# Minibinder mutants against a protein kinase domain

A tyrosine at the end of a short target helix is the landmark of this site, with side chains from all three helices of the starting binder gathered around it. The target is a protein kinase domain-containing protein from Euteleostomi, and the binder is a 71-residue miniprotein.

Target sequence: RECSCLFVHVRESIKAFRLLNVCEGMEYLEAQSFIHRDLAARNCLVNEHNVVKVSDFGMTRYVLDNQYTSSSGAKFPVKWSPPEVLHYSKYSSKSDVWSFGVVMWEIYSGGRTPFENCTNLDVVNDITRGVRLYRPHRASQPLFAIMYRCWHEKPMGRPSFSELLEEIRRLAENPD

Starting binder: DKYDELHKKFYDSIKEQQGEEAANKLVMMAVDFALKNGDAKGLRNYAKKFKKKQYKKLSKEQQAKLDKFLQ

The predicted pose of the binder on its target:
């Protein structure tokens, strides 16, 4: 009884902790007006204490597993990119927010490849038409609502990293 | 300029993975998106260069859309 509750909380706590670490790093970059442009789980390094670090600014890469990181084959991160990047090459902190939403999806999917059975061209078409990633089995509805807002068609409709950090902390403090 | 450099990498990646026809479709999707939702300055300049190189390989429908976009 108590053992099953502990295992559930530990698993969710670990995901939330990893997610908070990524979000904190991205909030810092946003505050410095820096744009990462290649945010994905493969570029987030996890140490032995489950602390996640992002990018070159004193951060190390996050590595989930070799199958995931090697499955892309593409240099351009199509499956982590919003429509304005795919069509206009318009990067901003809000395009990083879109990518962060995909990282949330990766963490809660247990490291599955987003749009697994799609070609990159199919993804561009689907994203442009409004198709989005489905809710991961392990993501609660409130958590999915957060990542879904990261995929708003318009950059201004997406939350900032400061807002995301607050929302994720609230969920971590009040798990279902 | 900046757009050209970034989009060239994307175009070349799709061309390598799925062939030139697929890469040309990528450009035409961006043109189609711009016609419906508004244009970015960099896309128009890129499309002019794309037309010079690839126009003959496009369908007549695609050619008409590209011409309309570039006026």
């Amino acid at each position: 009884r108590e053992c099953s509750c502990l295992f559930v909380h530990v698993r969710e706590s670990i995901k939330a902790f990893r997610l908070l670490n990524v979000c904190e790093g991205m909030e810092y970059l946003e505050a410095q007006s820096f744009i990462h442009r290649d945010l994905a789980a493969r570029n987030c390094l996890v140490n032995e204490h489950n602390v996640v670090k992002v990018s070159d600014f004193g951060m190390t890469r996050y590595v989930l597993d070799n199958q995931y990181t090697s499955s892309s084959g593409a240099k351009f991160p199509v499956k982590w990119s919003p429509p304005e990047v795919l069509h206009y090459s318009k990067y901003s902190s809000k395009s990083d927010v879109w990518s962060f939403g995909v990282v949330m999806w990766e963490i809660y999917s247990g490291g599955r490849t987003p749009f697994e059975n799609c070609t990159n061209l199919d993804v561009v078409n689907d994203i442009t038409r409004g198709v989005r990633l489905y809710r991961p089995h392990r993501a609660s509805q409130p958590l999915f609502a957060i990542m879904y807002r990261c995929w708003h068609e318009k950059p201004m409709g997406r939350p900032s990293f400061s807002e995301l950090l607050e929302e994720i902390r609230r969920l971590a403090e009040n798990p279902d | 300029d900046k757009y050209d450099e970034l989009h060239k990498k994307f175009y070349d990646s799709i061309k390598e993975q799925q062939g030139e026809e697929a890469a040309n479709k990528l450009v035409m999707m961006a043109v189609d998106f711009a016609l419906k939702n508004g244009d970015a300055k960099g896309l128009r300049n890129y499309a002019k260069k794309f037309k010079k190189k690839q126009y003959k390989k496009l369908s007549k429908e695609q050619q008409a859309k590209l011409d309309k976009f570039l006026q």

That tyrosine, target Y88, sits beside H87. The site also takes in a target loop around F76 and a target helix bearing N120, L121, V124 and N125. All structures and binding changes here are computed, and none has been checked by experiment. Mutations are always in the binder, and each mutant is built on and compared with the current lead, initially the starting design.

1. A22L with F33D is predicted to be very harmful. In binder helix 2, A22 only grazes target L121, whereas F33 lies against target P83, H87 and Y88. The mutant has no reliable bound model. Trading an aromatic ring for a small carboxylate probably removes useful packing, though the two mutations are not tested separately.

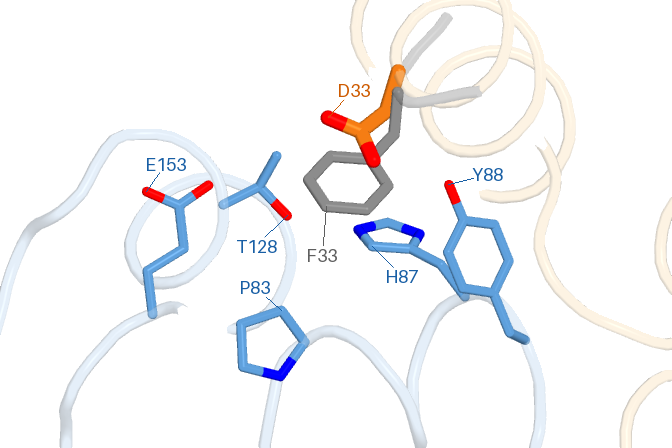
F33D is laid onto the earlier pose near target P83, H87 and Y88, with the old side chain gray, the new one orange and target residues blue. In every panel, a dashed line is a polar contact in that particular model; the description keeps to bonds found in a majority of the models.

2. Computed binding goes down with I14V and L26S. I14 in binder helix 1 rests on target N120, and L26 in helix 2 on target V124. Both replacements are smaller, and serine is polar, so they may leave this target helix less well covered. The modelled complex is too uncertain to confirm that.

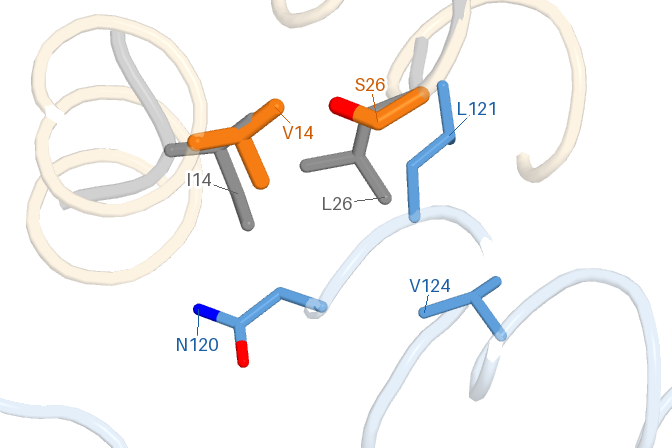
L26S and I14V are shown with target N120, L121 and V124.

3. S13T and M29K together are expected to hurt badly. S13 in binder helix 1 just brushes target K75 and F76, while M29 in helix 2 stretches across target L121, V124 and N125. The mutant cannot be placed with confidence. A charge beside leucine and valine is a plausible cause, but S13T may contribute.

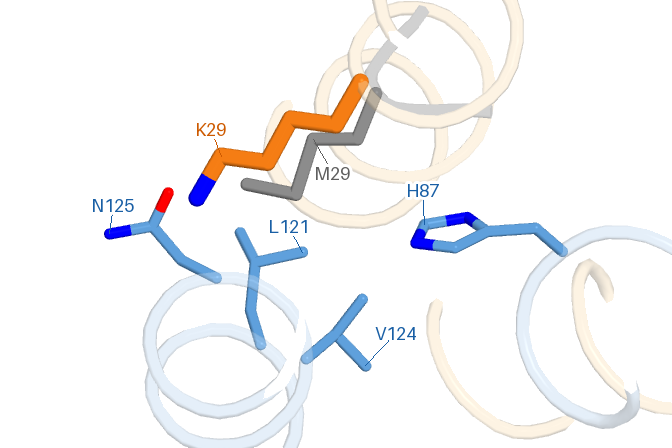
M29K is overlaid on the earlier pose beside target H87, L121, V124 and N125.

4. With K9R and A40E, computed binding goes up sharply. K9 in binder helix 1 has no stable contact, whereas arginine lightly touches target N66, K75, F76 and P77. Binder loop residue 40 lies against target Y88 as either alanine or glutamate. Elsewhere, binder S13 gains a hydrogen bond to the target F76 backbone, and binder H7 replaces Y3 against target Y88. Binder Y3 also loses its bond to the target H87 backbone, and binder F10 leaves target V124. This comparison cannot divide the credit, and both mutations enter the current lead.

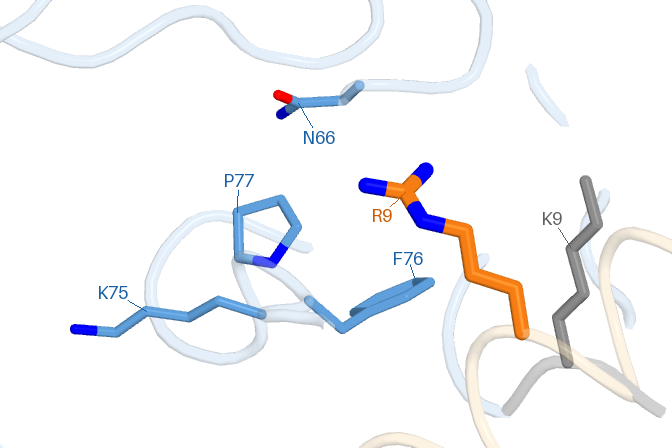
K9R is shown with target N66, K75, F76 and P77.

5. Reverting the loop position alone, E40A, is predicted to be strongly harmful. Alanine now hardly reaches target Y88, and binder S13 loses its bond to the target F76 backbone. New contacts, including a hydrogen bond from binder N37 to target K154, do not compensate. Glutamate therefore matters in this background, perhaps because its longer side chain supports the tyrosine.

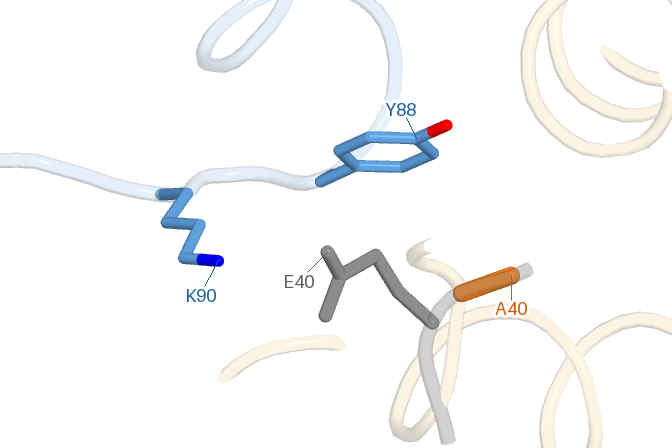
E40A appears beside target Y88 and K90.

6. K25W plus L26M sends computed binding far down. These neighbors in binder helix 2 cover target L121 and V124, respectively. A bulky indole and a differently shaped aliphatic chain may fit that surface poorly, but no dependable complex is available to show which is responsible.

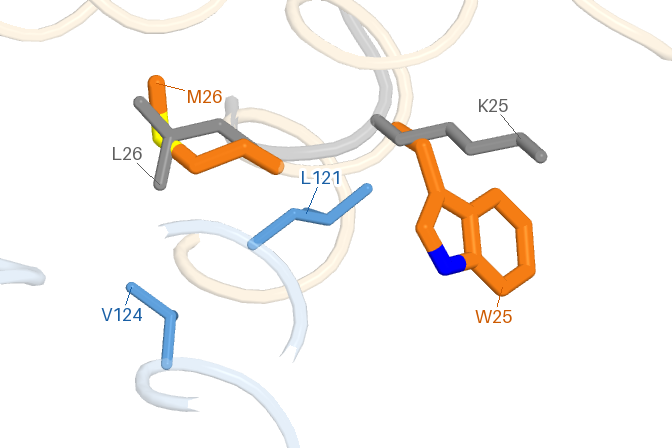
L26M and K25W are drawn with target L121 and V124.

7. F10L combined with E40A is expected to help. In binder helix 1, leucine keeps the contacts of F10 with target F76 and L86 but gives up V78, while binder A40 has no lasting contact. Binder Y3 returns to target Y88 in place of binder H7 and regains its bond to the target H87 backbone, and binder M29 picks up target N125. Since E40A alone is predicted to hurt, the gain points to F10L, whose smaller side chain may let the helix settle better. The current lead now carries K9R and F10L, with alanine restored at position 40.

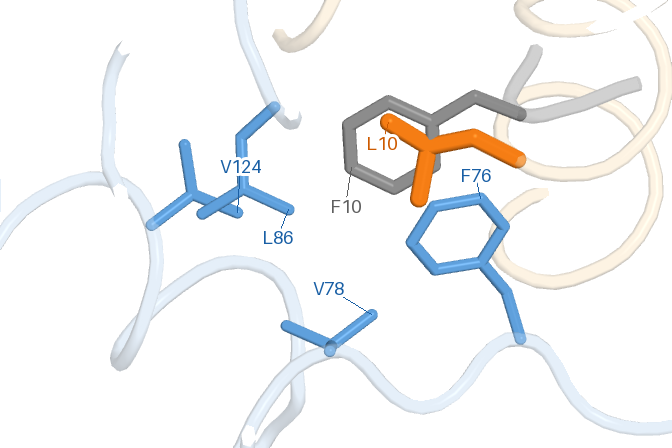
F10L is shown among target F76, V78, L86 and V124.

8. A large drop in computed binding follows A30G and F33S. In binder helix 2, A30 rests on target H87, and F33 on target H87, Y88 and T128. Glycine leaves only glancing contact, and serine exchanges the ring's packing for a hydrogen bond to target Y88. The backbone bond to that tyrosine also shifts from binder G38 to A34. Polar contacts seem a poor substitute for buried surface here, and glycine may weaken the helix too.

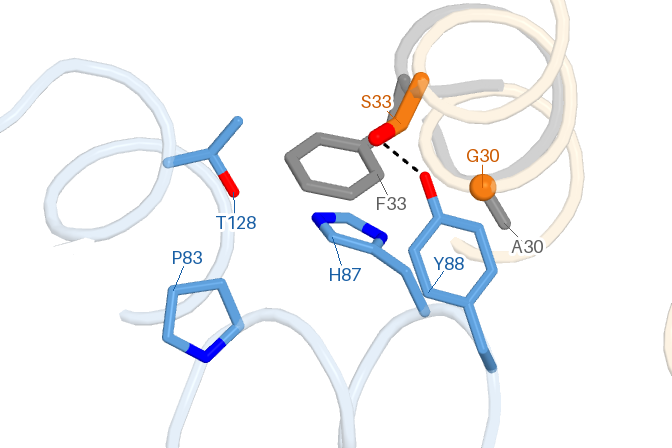
F33S and A30G appear with target P83, H87, Y88 and T128.

9. L26F on its own is predicted to be very harmful. Leucine sits against target V124, and with phenylalanine the binder finds no trustworthy placement. Hydrophobicity alone appears insufficient. Together with the serine and methionine mutants, this suggests a space suited to leucine's size and branching.

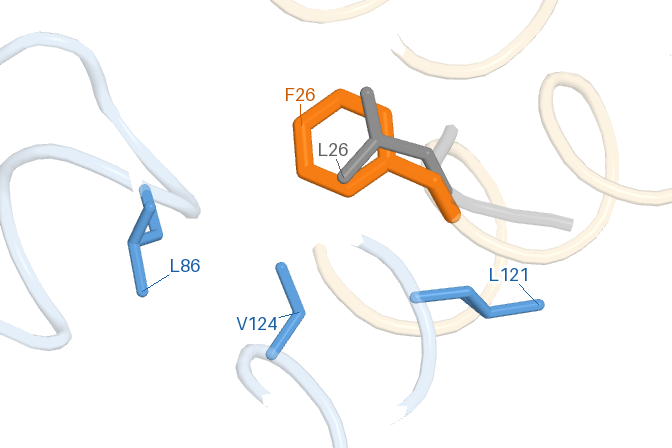
L26F is drawn near target L86, L121 and V124.

10. F33I and Q54R are expected to hurt considerably. Isoleucine retains target H87 but loses Y88 and T128, and the bond from the binder G38 backbone to target Y88 disappears. Position 54 in binder helix 3 makes no persistent contact in either form. The missing ring is thus the likelier cause, although an indirect effect of arginine remains possible.

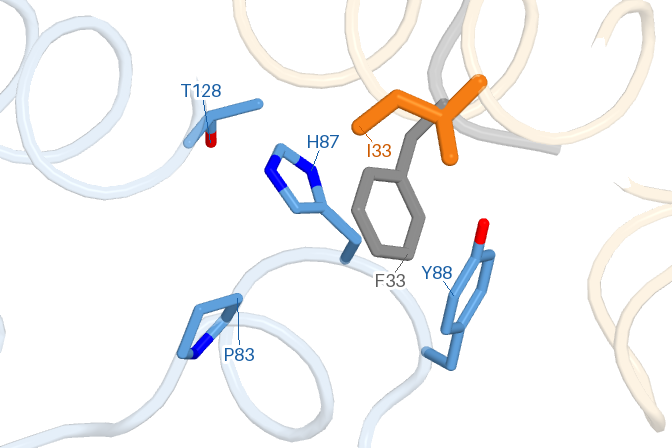
F33I is shown with target P83, H87, Y88 and T128.

11. Computed binding goes down steeply with A34Y. Alanine in binder helix 2 fits against target Y88, whereas the much larger tyrosine holds no steady contact. Binder R9, I14 and F33 lose packing with target F76, N120 and T128, respectively, although binder Q17 engages target N120 more closely. Such scattered changes suggest that added bulk here shifts the whole binder.

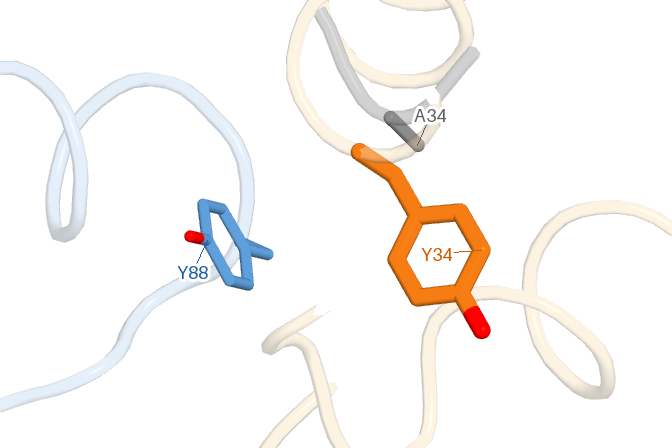
A34Y appears next to target Y88.

12. The pair E16K and M29Q is predicted to do substantial harm. E16 in binder helix 1 only skims target G73, while M29 covers target L121, V124 and N125. The mutant's bound position is unresolved. Glutamine is close to methionine in length, so its polar amide may be the problem, but the charge reversal at position 16 cannot be excluded.

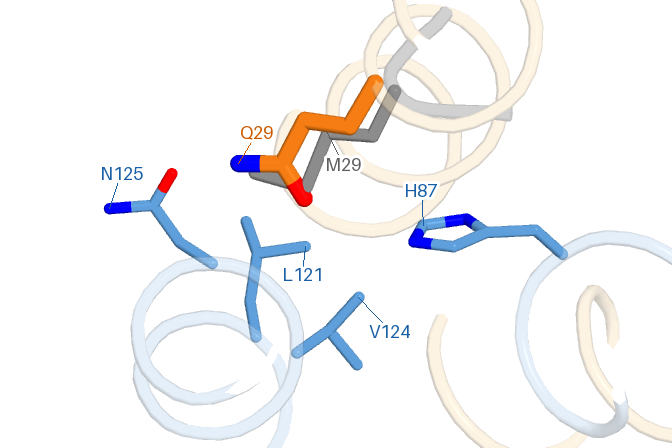
M29Q is superimposed on the earlier pose with target H87, L121, V124 and N125.

13. Q18H with M29R is expected to hurt greatly. Q18 in binder helix 1 hydrogen-bonds to target T119 and to the backbone of target N120 and L121. Histidine is unlikely to reproduce that geometry, and arginine brings a charge to the largely nonpolar patch under M29. Without a reliable complex, both explanations remain inferences.

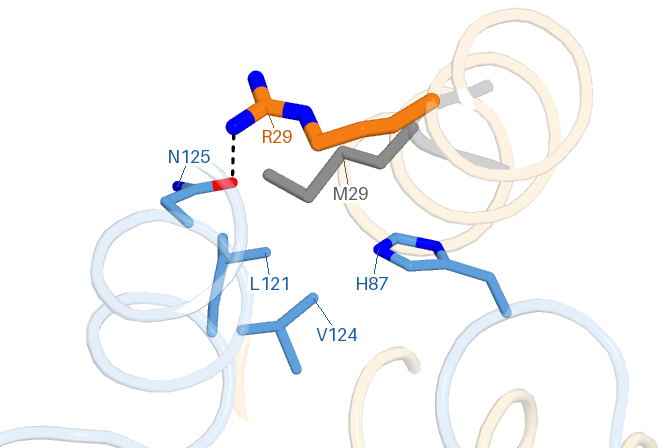
M29R is drawn with target H87, L121, V124 and N125.

14. Combining Q18H and F33D takes computed binding down a long way. The mutations alter both the hydrogen-bonding partner of target T119 and the ring that meets target H87, Y88 and T128. No convincing bound arrangement emerges, and either change could account for the loss.

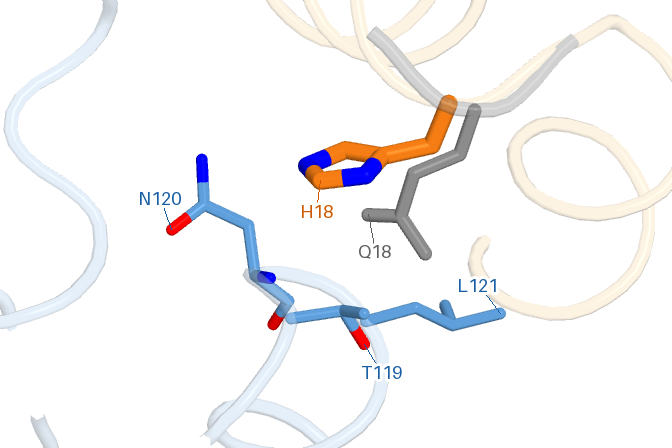
Q18H is laid onto the earlier pose beside target T119, N120 and L121.

15. E16N and A34Y are predicted to be highly harmful. Binder residue 16 swaps a faint contact with target G73 for one with S70, and binder Y34 scarcely meets target Y88. Binder M29 loses target V124 and binder F33 loses target T128, while new hydrogen bonds form to target N120. A34Y is already damaging alone, and E16N does not rescue it.

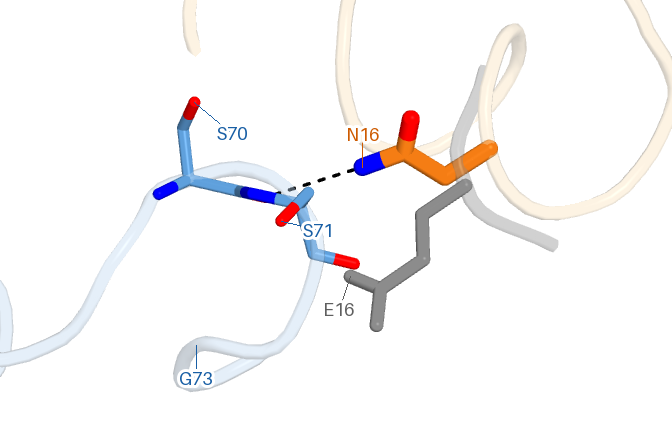
E16N is shown near target S70, S71 and G73.

16. E5K is predicted to be harmless, leaving binding about the same. Neither side chain at this position in binder helix 1 keeps contact with the target, which probably explains why a charge reversal is tolerated. The mutation is not carried forward.

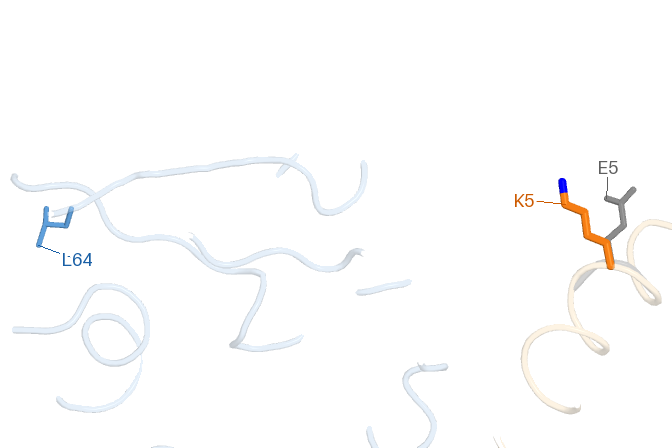
E5K appears with target L64.

17. With K25Y and F33V, computed binding goes down heavily. In the current lead, K25 lies along target L121 and F33 spans target H87, Y88 and T128. The mutant gives no credible complex. Valine probably lacks the ring's reach and is less favorable in a helix, while the share due to K25Y is unknown.

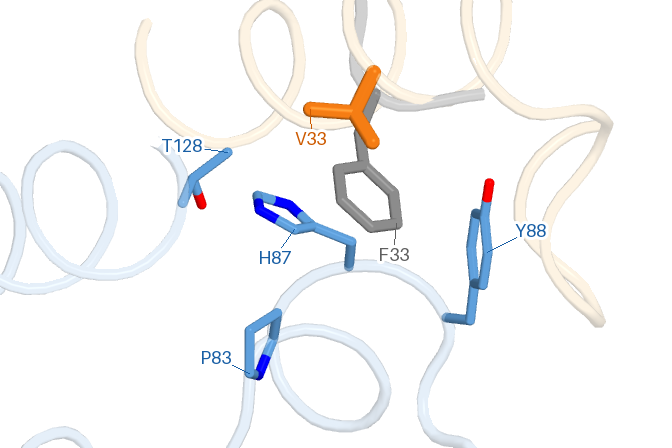
F33V is overlaid on the earlier pose near target P83, H87, Y88 and T128.

18. M29Y is predicted to be helpful. Tyrosine keeps methionine's packing against target L121 and N125 but not V124, so the contacts alone do not explain the gain. Its broad, uncharged ring may cover the helix surface in a way that lysine, glutamine and arginine cannot. This mutant becomes the current lead.

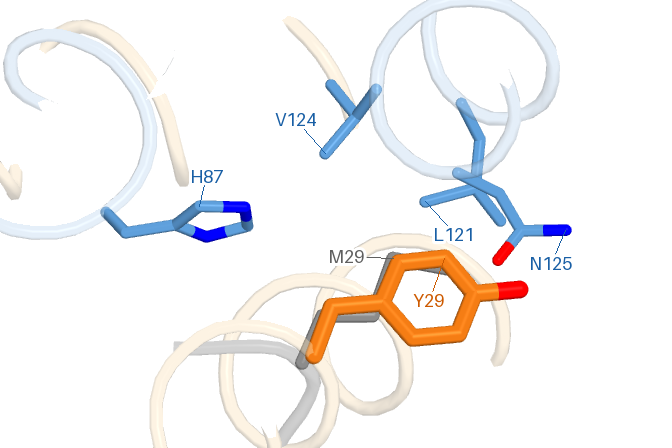
M29Y is shown with target H87, L121, V124 and N125.

The best design overall carries K9R, F10L and M29Y. Its predicted binding is far better than that of the start, and its interface is modelled with confidence.

Final binder: DKYDELHKRLYDSIKEQQGEEAANKLVMYAVDFALKNGDAKGLRNYAKKFKKKQYKKLSKEQQAKLDKFLQ

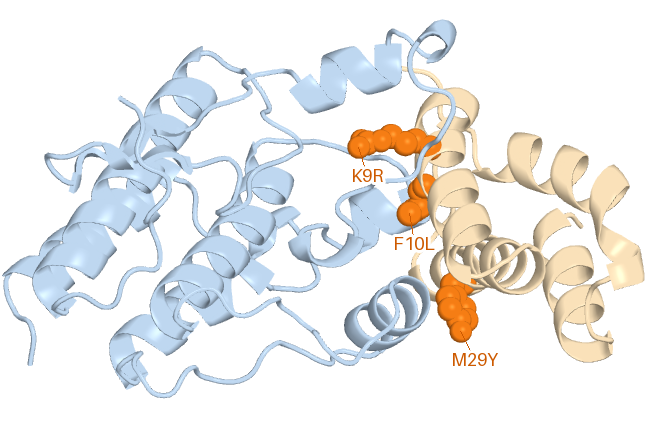
The final complex shows the target in pale blue and the binder in pale orange, with the side chains changed by K9R, F10L and M29Y as orange spheres.

Around target H87 and Y88, the predictions favor an aromatic ring with small neighbors: binder F33 flanked by A30 and A34, supported by Y3, L43 and a backbone hydrogen bond from G38. Every replacement of F33 fares poorly, though each comes with a second mutation. Along the target helix from N120 to N125, they favor leucine at binder position 26, an uncharged side chain with ample nonpolar surface at 29 (tyrosine over methionine), and retention of I14, K25 and the hydrogen-bonding Q18, although these last three are never tested alone.

Near target F76, the preferred design has leucine at binder position 10 and arginine at 9. The arginine bonds to the target K75 backbone in the final model, but its own contribution is uncertain. Glutamate at binder position 40 is predicted to help alongside F10, yet the best design does without it. The changes to avoid, on these predictions, are large rings at binder positions 26 and 34, charged or flexible polar side chains at 29, and loss of the ring at 33.